# Interface edits in a nanobody designed against archease

The target was archease, a protein from Bacteria candidate phyla.

Target sequence: MEYRLLDDTGDLGIEVKGEDFSKLFENLGNSIYDIMLKREDVFISKIERDTLKEDSLEDLLIKFSNMIIYKLECKRFVGKIVKADFKKSKKFFVVDYKIFGERFVPSRHFIKNVFKAATYHNFEMVEDEKYKKVKIYFDL

Starting nanobody (the binder), numbered sequentially along the chain: QVQLQESGGGLVQAGGSLRLSCAVSGIKVSYFIMYWYRQAPGKQRELVAIIWRGGPTDYADSAKGRFTISRDNTKNTVYLQMDNLKPEDTAVYYCNALLGFRSYWGQGTQVTVSS

In silico complex, binder last:
């Protein structure tokens, strides 16, 4: 899993890379779960899947990150593995995702950290021929 | 400074009820995921109940249907209502608050259920 913690006053940032946008979304999702949870204690018995669509890649990345936070706190879904398939159309940026995991089990799962939201604060994205990179900051 | 102070423990007969309180100071209780844990003599500490920041609750199997966690934002307090108590519920009960990477613990309150 390729992510780096970024220190900021009162906020946590992460830097995530991928060789393409599909891998970038996968690595982002897996990184968020690794920060929030003890992932080795999560088993796979359920798949959460959906399609997200936005007018910009920045909005899509933020929406995707907030979807993961929402699934933990509101749905009590704990993710083990994130898979993603990114597409760009003429009008939209689209990600199809699958999150393999399970319902939170109080006796087995450990929450390491909680996020309030992924934010646009200090959002950065670098795109070149070899890799995609994003910096996203979270409110705590 | 964030501080947690439990109260409401004591001795009760089997089938009885107790309400534990965890008063939180320093920060609004709604900012935390709040937990109740318990530890019986010679046993590992175990999670009893959780209230998520948005309001959803979860319980260990041993507590389901008998215990209720709740939160009063006006009093900045979390409660554990324990009904139909059994001798195996005897333990020190701890509240625990999680915000970001920081975890805060109370000192614990003894609950003793006699047969």
């Amino acid at each position: 899993m390729e992510y780096r913690l970024l220190d900021d006053t009162g906020d946590l940032g992460i830097e995530v890379k991928g060789e393409d946008f599909s891998k970038l979304f996968e690595n982002l999702g897996n990184s968020i779960y690794d920060i929030m949870l003890k992932r080795e204690d999560v088993f796979i018995s359920k798949i959460e899947r959906d399609t997200l669509k936005e007018d910009s890649l920045e909005d899509l990345l933020i929406k995707f990150s907030n979807m993961i936070i929402y699934k933990l706190e509101c749905k009590r879904f704990v993710g083990k593995i994130v898979k993603a398939d990114f597409k760009k159309s003429k009008k939209f940026f689209v990600v199809d995702y699958k999150i393999f995991g399970e319902r939170f089990v109080p006796s087995r799962h450990f929450i390491k950290n909680v996020f309030k939201a992924a934010t646009y604060h200090n959002f950065e994205m670098v795109e070149d021929e070899k890799y995609k990179k994003v910096k996203i900051y979270f409110d705590l | 400074q964030v501080q947690l102070q439990e109260s409401g423990g004591g001795l009760v007969q089997a089938g009885g009820s107790l309400r534990l309180s965890c008063a939180v100071s320093g920060i609004k209780v709604s900012y935390f995921i709040m937990y109740w844990y318990r530890q019986a003599p010679g046993k590992q500490r175990e999670l009893v109940a959780i209230i998520w920041r948005g309001g959803p609750t979860d319980y260990a199997d041993s507590a389901k249907g008998r215990f209720t966690i709740s939160r009063d934002n006006t009093k900045n307090t979390v409660y554990l209502q324990m009904d139909n108590l059994k001798p195996e519920d005897t333990a020190v009960y701890y509240c625990n608050a999680l915000l970001g990477f920081r975890s805060y613990w109370g000192q614990g309150t003894q609950v003793t259920v006699s047969s």

All structures and binding outcomes described here were predicted by computation, and none was measured.

## I33L + G54A

With I33L + G54A, predicted affinity rose over the starting nanobody. In CDR1, Ile33 had packed against target Val114, whereas Leu33 reached Ile111 as well. In CDR2, Ala54 grazed target Glu73 and Cys74, where glycine had made no steady contact, and binder Arg53 gained a backbone hydrogen bond to Glu73. Fuller hydrophobic packing may have helped, although neither edit was tested alone. This design became the parent sequence.

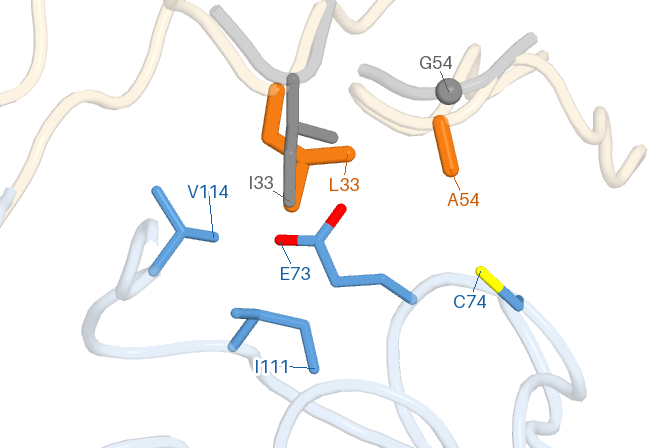
I33L + G54A beside target Glu73, Cys74, Ile111 and Val114, with old side chains in gray, new ones in orange and target residues in blue. Here and below, any dashes link polar atoms that lie close in one sampled model; the text goes by what most predictions agree on, which may be fewer bonds.

## R53L

Predicted affinity fell sharply with R53L. Leucine kept the backbone hydrogen bond to target Glu73 and the packing on Val114, but lost arginine's contact with Lys116 and its hydrogen bond to the Phe115 backbone. Binder Ile50 also left target Phe104. In this background, those losses probably went uncompensated, and the edit was dropped.

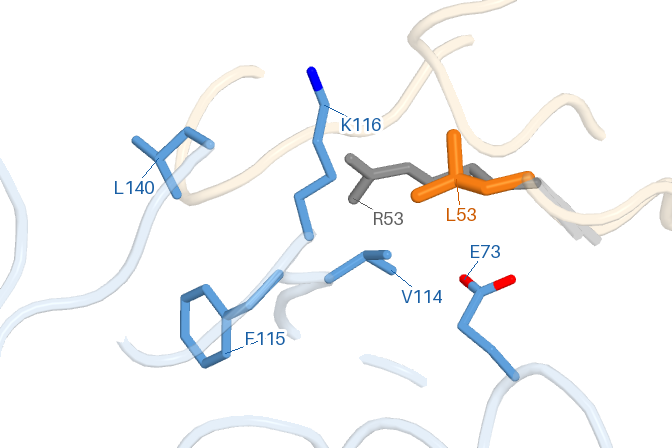
R53L with target Glu73, Val114, Phe115, Lys116 and Leu140.

## P56G + L98F + L99V

P56G + L98F + L99V caused a large fall in predicted affinity. Gly56 only brushed target Arg76, against which proline had packed. In CDR3, Phe98 exchanged target Ile111 for Phe110 and Lys112, while the shorter Val99 no longer reached Leu140. New hydrogen bonds formed elsewhere, but binder Asp58 lost its salt bridge to target Arg103, and binder Phe101 its backbone bond to target Asn113. The parent sequence was retained.

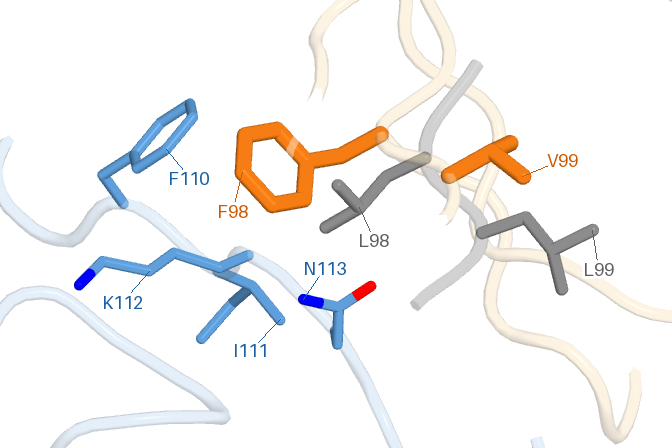
L98F + L99V near target Phe110, Ile111, Lys112 and Asn113, with the old binder laid onto the new pose.

## Y35Q + L98Y + L99I

Predicted affinity also fell with Y35Q + L98Y + L99I. Gln35 hydrogen-bonded to the backbone of target Ile111, but Tyr98 moved from that residue to Lys112, and Ile99 only grazed Leu140. Despite new packing elsewhere, binder Leu33 and Arg53 lost target Val114, and the salt bridge to target Arg103 broke again. An aromatic ring at position 98 may have displaced the binder, though it was never tested alone. None of these edits was kept.

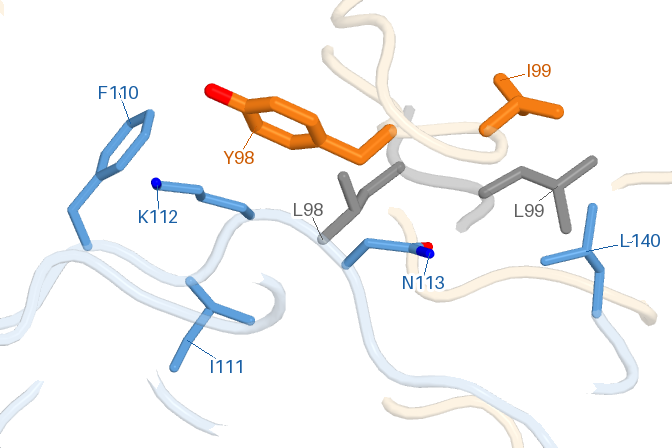
L98Y + L99I near target Phe110, Ile111, Lys112, Asn113 and Leu140, with the old binder laid onto the new pose.

## R53Q + D58Y

The CDR2 pair R53Q + D58Y lowered predicted affinity severely and was discarded. The complex could not be modelled reliably, so the new contacts were unknown. Asp58 had formed salt bridges with target Arg76 and Arg103, which neutral tyrosine cannot replace, but its loss could not be separated from that of binder Arg53.

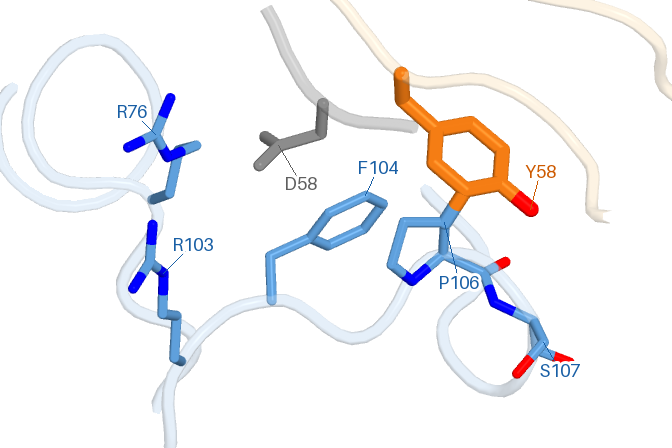
D58Y with target Arg76, Arg103, Phe104, Pro106 and Ser107.

## L99R

The single edit L99R raised predicted affinity. Like leucine, arginine packed against target Leu140, but it added a hydrogen bond to that residue's backbone. A long side chain with a polar tip probably suited this site by offering both kinds of contact. The edit entered the parent sequence.

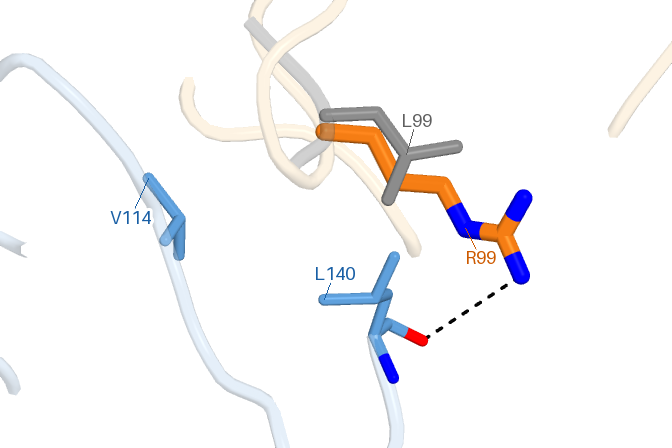
L99R with target Val114 and Leu140.

## R53S + D58F

R53S + D58F produced a steep fall in predicted affinity, again without a dependable model of the complex. In the parent sequence, Arg53 formed a salt bridge with target Glu73, and Asp58 paired with target Arg76 and Arg103. Removing both charges plausibly left CDR2 poorly anchored, and neither edit was retained.

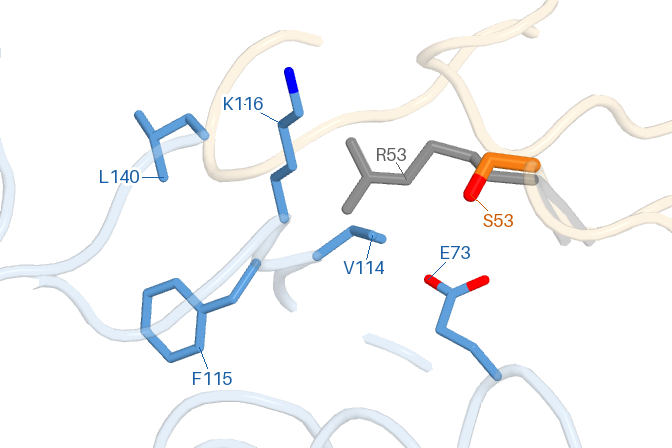
R53S near target Glu73, Val114, Phe115, Lys116 and Leu140, with the variant laid onto the earlier design's pose.

## Y31R + R53L + F101S

Under Y31R + R53L + F101S, predicted affinity fell far below that of the parent sequence. Arg31 in CDR1, like the tyrosine before it, found no stable partner, and Leu53 contacted only target Glu73. Phe101 in CDR3 had packed against target Leu12, Ile35 and Asn113, whereas serine merely skimmed Lys112 and Asn113, leaving the hydrophobic pair uncovered. The design was set aside.

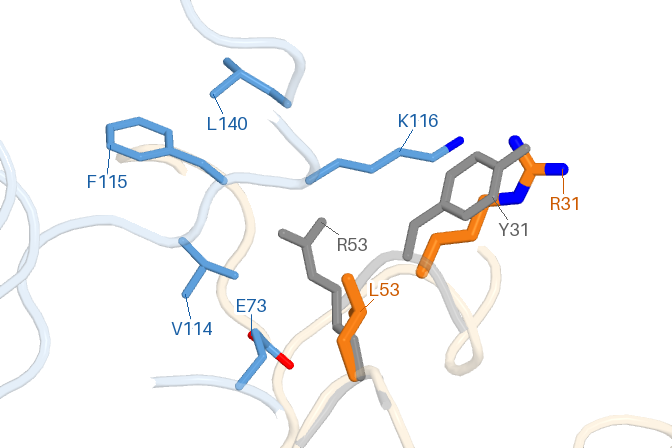
R53L + Y31R with target Glu73, Val114, Phe115, Lys116 and Leu140.

## Y31R + R53L

Y31R + R53L likewise brought a large fall in predicted affinity, so retaining binder Phe101 was not enough. Leu53 packed on target Glu73 and Val114 but lacked arginine's salt bridge and its bond to the Phe115 backbone. Arg31 lay near target Lys116, where like charges may have repelled. The parent sequence stayed unchanged.

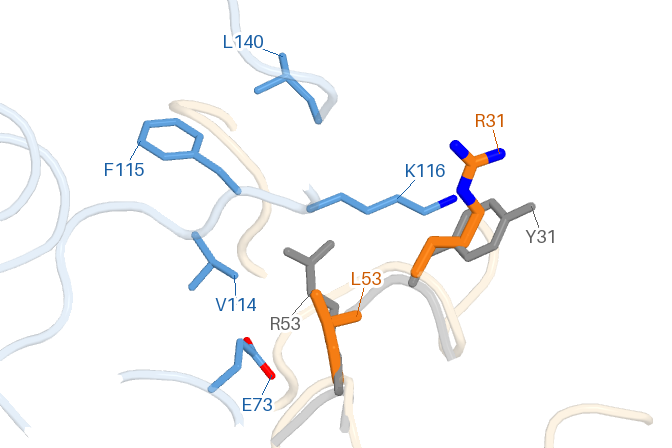
R53L + Y31R beside target Glu73, Val114, Phe115, Lys116 and Leu140.

## R53F + F101S

Predicted affinity fell substantially with R53F + F101S. Phe53 packed against target Glu73, Val114 and Lys116 but made none of arginine's polar contacts. Ser101 kept the backbone hydrogen bond to target Asn113 while losing the packing on Leu12 and Ile35. Either loss could have contributed, and both edits were dropped.

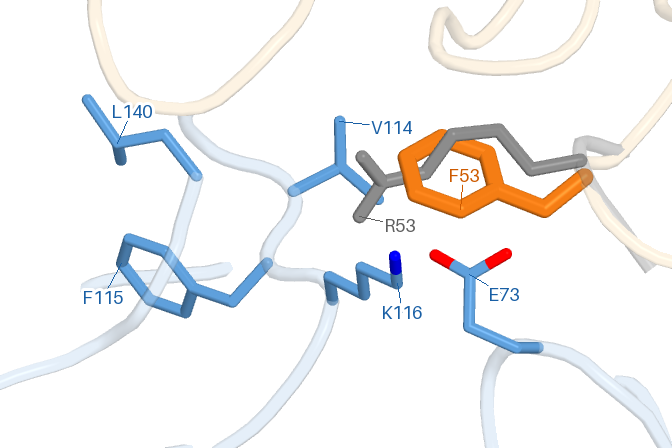
R53F with target Glu73, Val114, Phe115, Lys116 and Leu140.

## Y35W + Y59F + G100E

The design carrying Y35W + Y59F + G100E showed much lower predicted affinity and was not kept. Trp35 packed more fully than tyrosine on target Ile111, and position 59 still only grazed Pro106. Glu100 packed on target Leu140 and traded glycine's backbone hydrogen bond with Val114 for one with Asn113. These contacts did not explain the fall, although CDR3 may have needed glycine's flexibility.

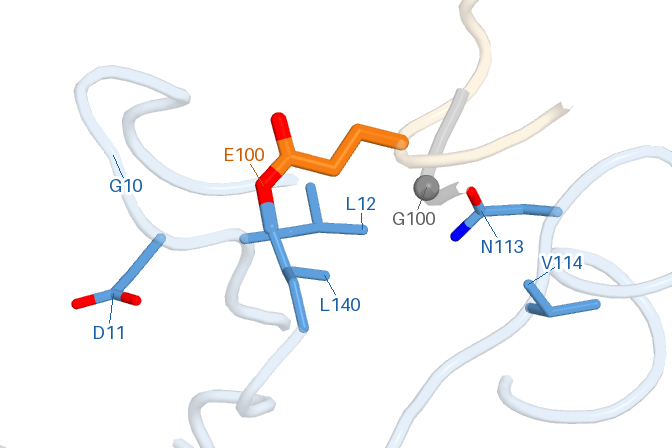
G100E with target Gly10, Asp11, Leu12, Asn113, Val114 and Leu140.

## K28A + Y31R + R53L

With K28A + Y31R + R53L, predicted affinity rose. Arg31, though still near target Lys116, now formed a salt bridge with Asp139 and a hydrogen bond to the Leu140 backbone. Leu53 packed on target Glu73, Val114 and Lys116, while binder Ala54 and Gly100 gained backbone hydrogen bonds to target Glu73 and Asn113, respectively.

Only K28A distinguished this design from Y31R + R53L, yet neither lysine nor alanine at this CDR1 position made steady contact with the target. Its effect was presumably indirect, perhaps letting Arg31 settle where it could offset the loss of Arg53. All three edits joined the parent sequence.

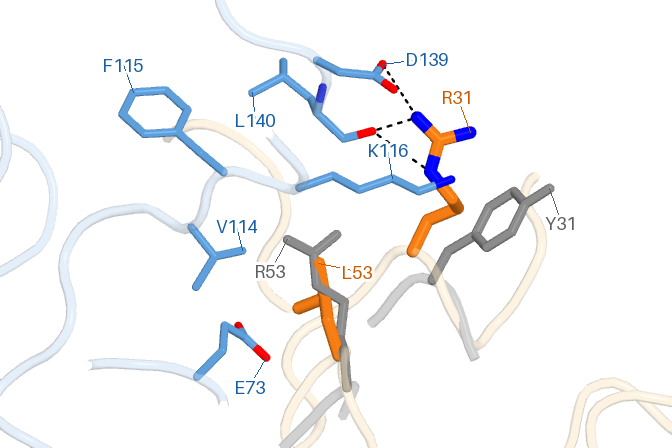
R53L + Y31R with target Glu73, Val114, Phe115, Lys116, Asp139 and Leu140.

## T57I + R99N + F101I

T57I + R99N + F101I led to a marked fall in predicted affinity. Position 57 remained at the fringe of target Arg76, and Asn99 still packed on Leu140. Ile101, however, only brushed target Leu12 and Asn113, whereas phenylalanine had packed against these as well as Leu5 and Ile35, suggesting that hydrophobicity without the ring was insufficient. Binder Arg31 also lost its salt bridge to target Asp139. The edits were discarded.

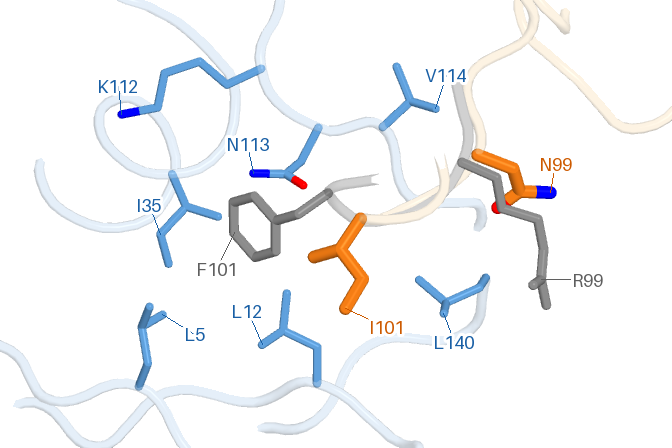
F101I + R99N with target Leu5, Leu12, Ile35, Lys112, Asn113, Val114 and Leu140.

## W52F

W52F left predicted affinity essentially unchanged. The smaller ring in CDR2 packed against the same target residues, Leu72, Glu73, Arg76, Phe104 and Ile111, so either aromatic side chain appeared adequate. Salt bridges from binder Arg31 to target Asp139 and from binder Asp58 to target Arg76 disappeared without evident cost. The parent sequence kept tryptophan.

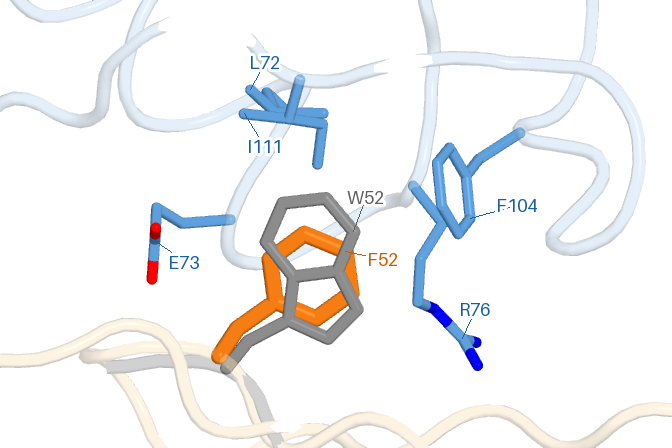
W52F with target Leu72, Glu73, Arg76, Phe104 and Ile111.

## R99S

Predicted affinity fell steeply with R99S, which was not retained. Arginine had packed against target Leu140, but serine only skimmed it and Val114. Binder Gly100 switched its backbone hydrogen bond from target Asn113 to Val114, and binder Leu53 lost target Lys116. Because Arg99 had no hydrogen bond to Leu140 in this parent sequence, the result suggested that its length mattered.

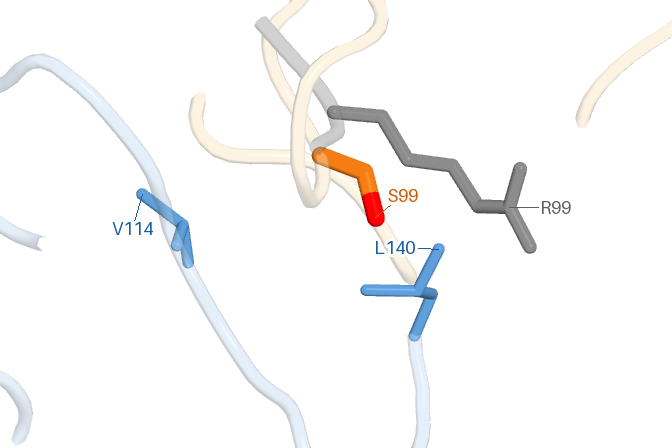
R99S with target Val114 and Leu140.

## The resulting nanobody

The best design carried K28A + Y31R + I33L + R53L + G54A + L99R. Its interface was modelled with confidence, and its predicted affinity was far above that of the starting nanobody.

Final sequence: QVQLQESGGGLVQAGGSLRLSCAVSGIAVSRFLMYWYRQAPGKQRELVAIIWLAGPTDYADSAKGRFTISRDNTKNTVYLQMDNLKPEDTAVYYCNALRGFRSYWGQGTQVTVSS

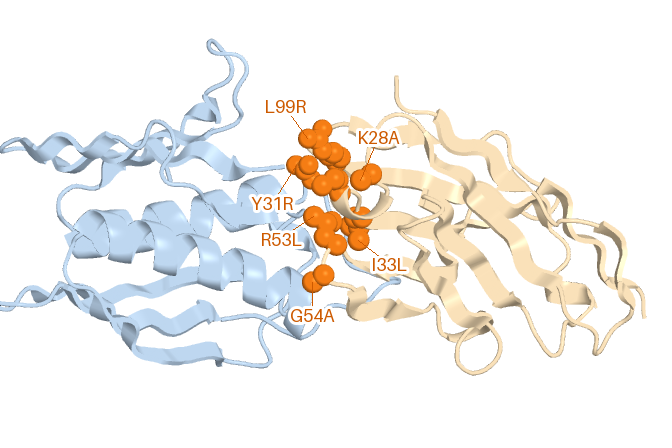
The whole final complex, with the target in pale blue, the binder in pale orange and side chains that differ from the start as orange spheres.

## What the predictions favored

The predictions favored an aromatic residue at binder position 52, against target Leu72, Phe104 and Ile111, and leucines at 33 and 98, against the stretch from target Ile111 to Val114. A long arginine at 99 suited target Leu140. Phenylalanine at 101, covering target Leu5, Leu12 and Ile35, and aspartate at 58, facing target Arg76 and Arg103, also appeared important, although neither was replaced alone. Near target Glu73, position 53 favored arginine unless Ala28 and Arg31 accompanied a leucine, with Arg31 then reaching target Asp139.

The predictions argued against serine at 99 and against Leu53 without those companions. Less certainly, since the evidence came from combined edits, they disfavored smaller residues at 101, aromatic rings at 58 or 98, and glutamate in place of Gly100.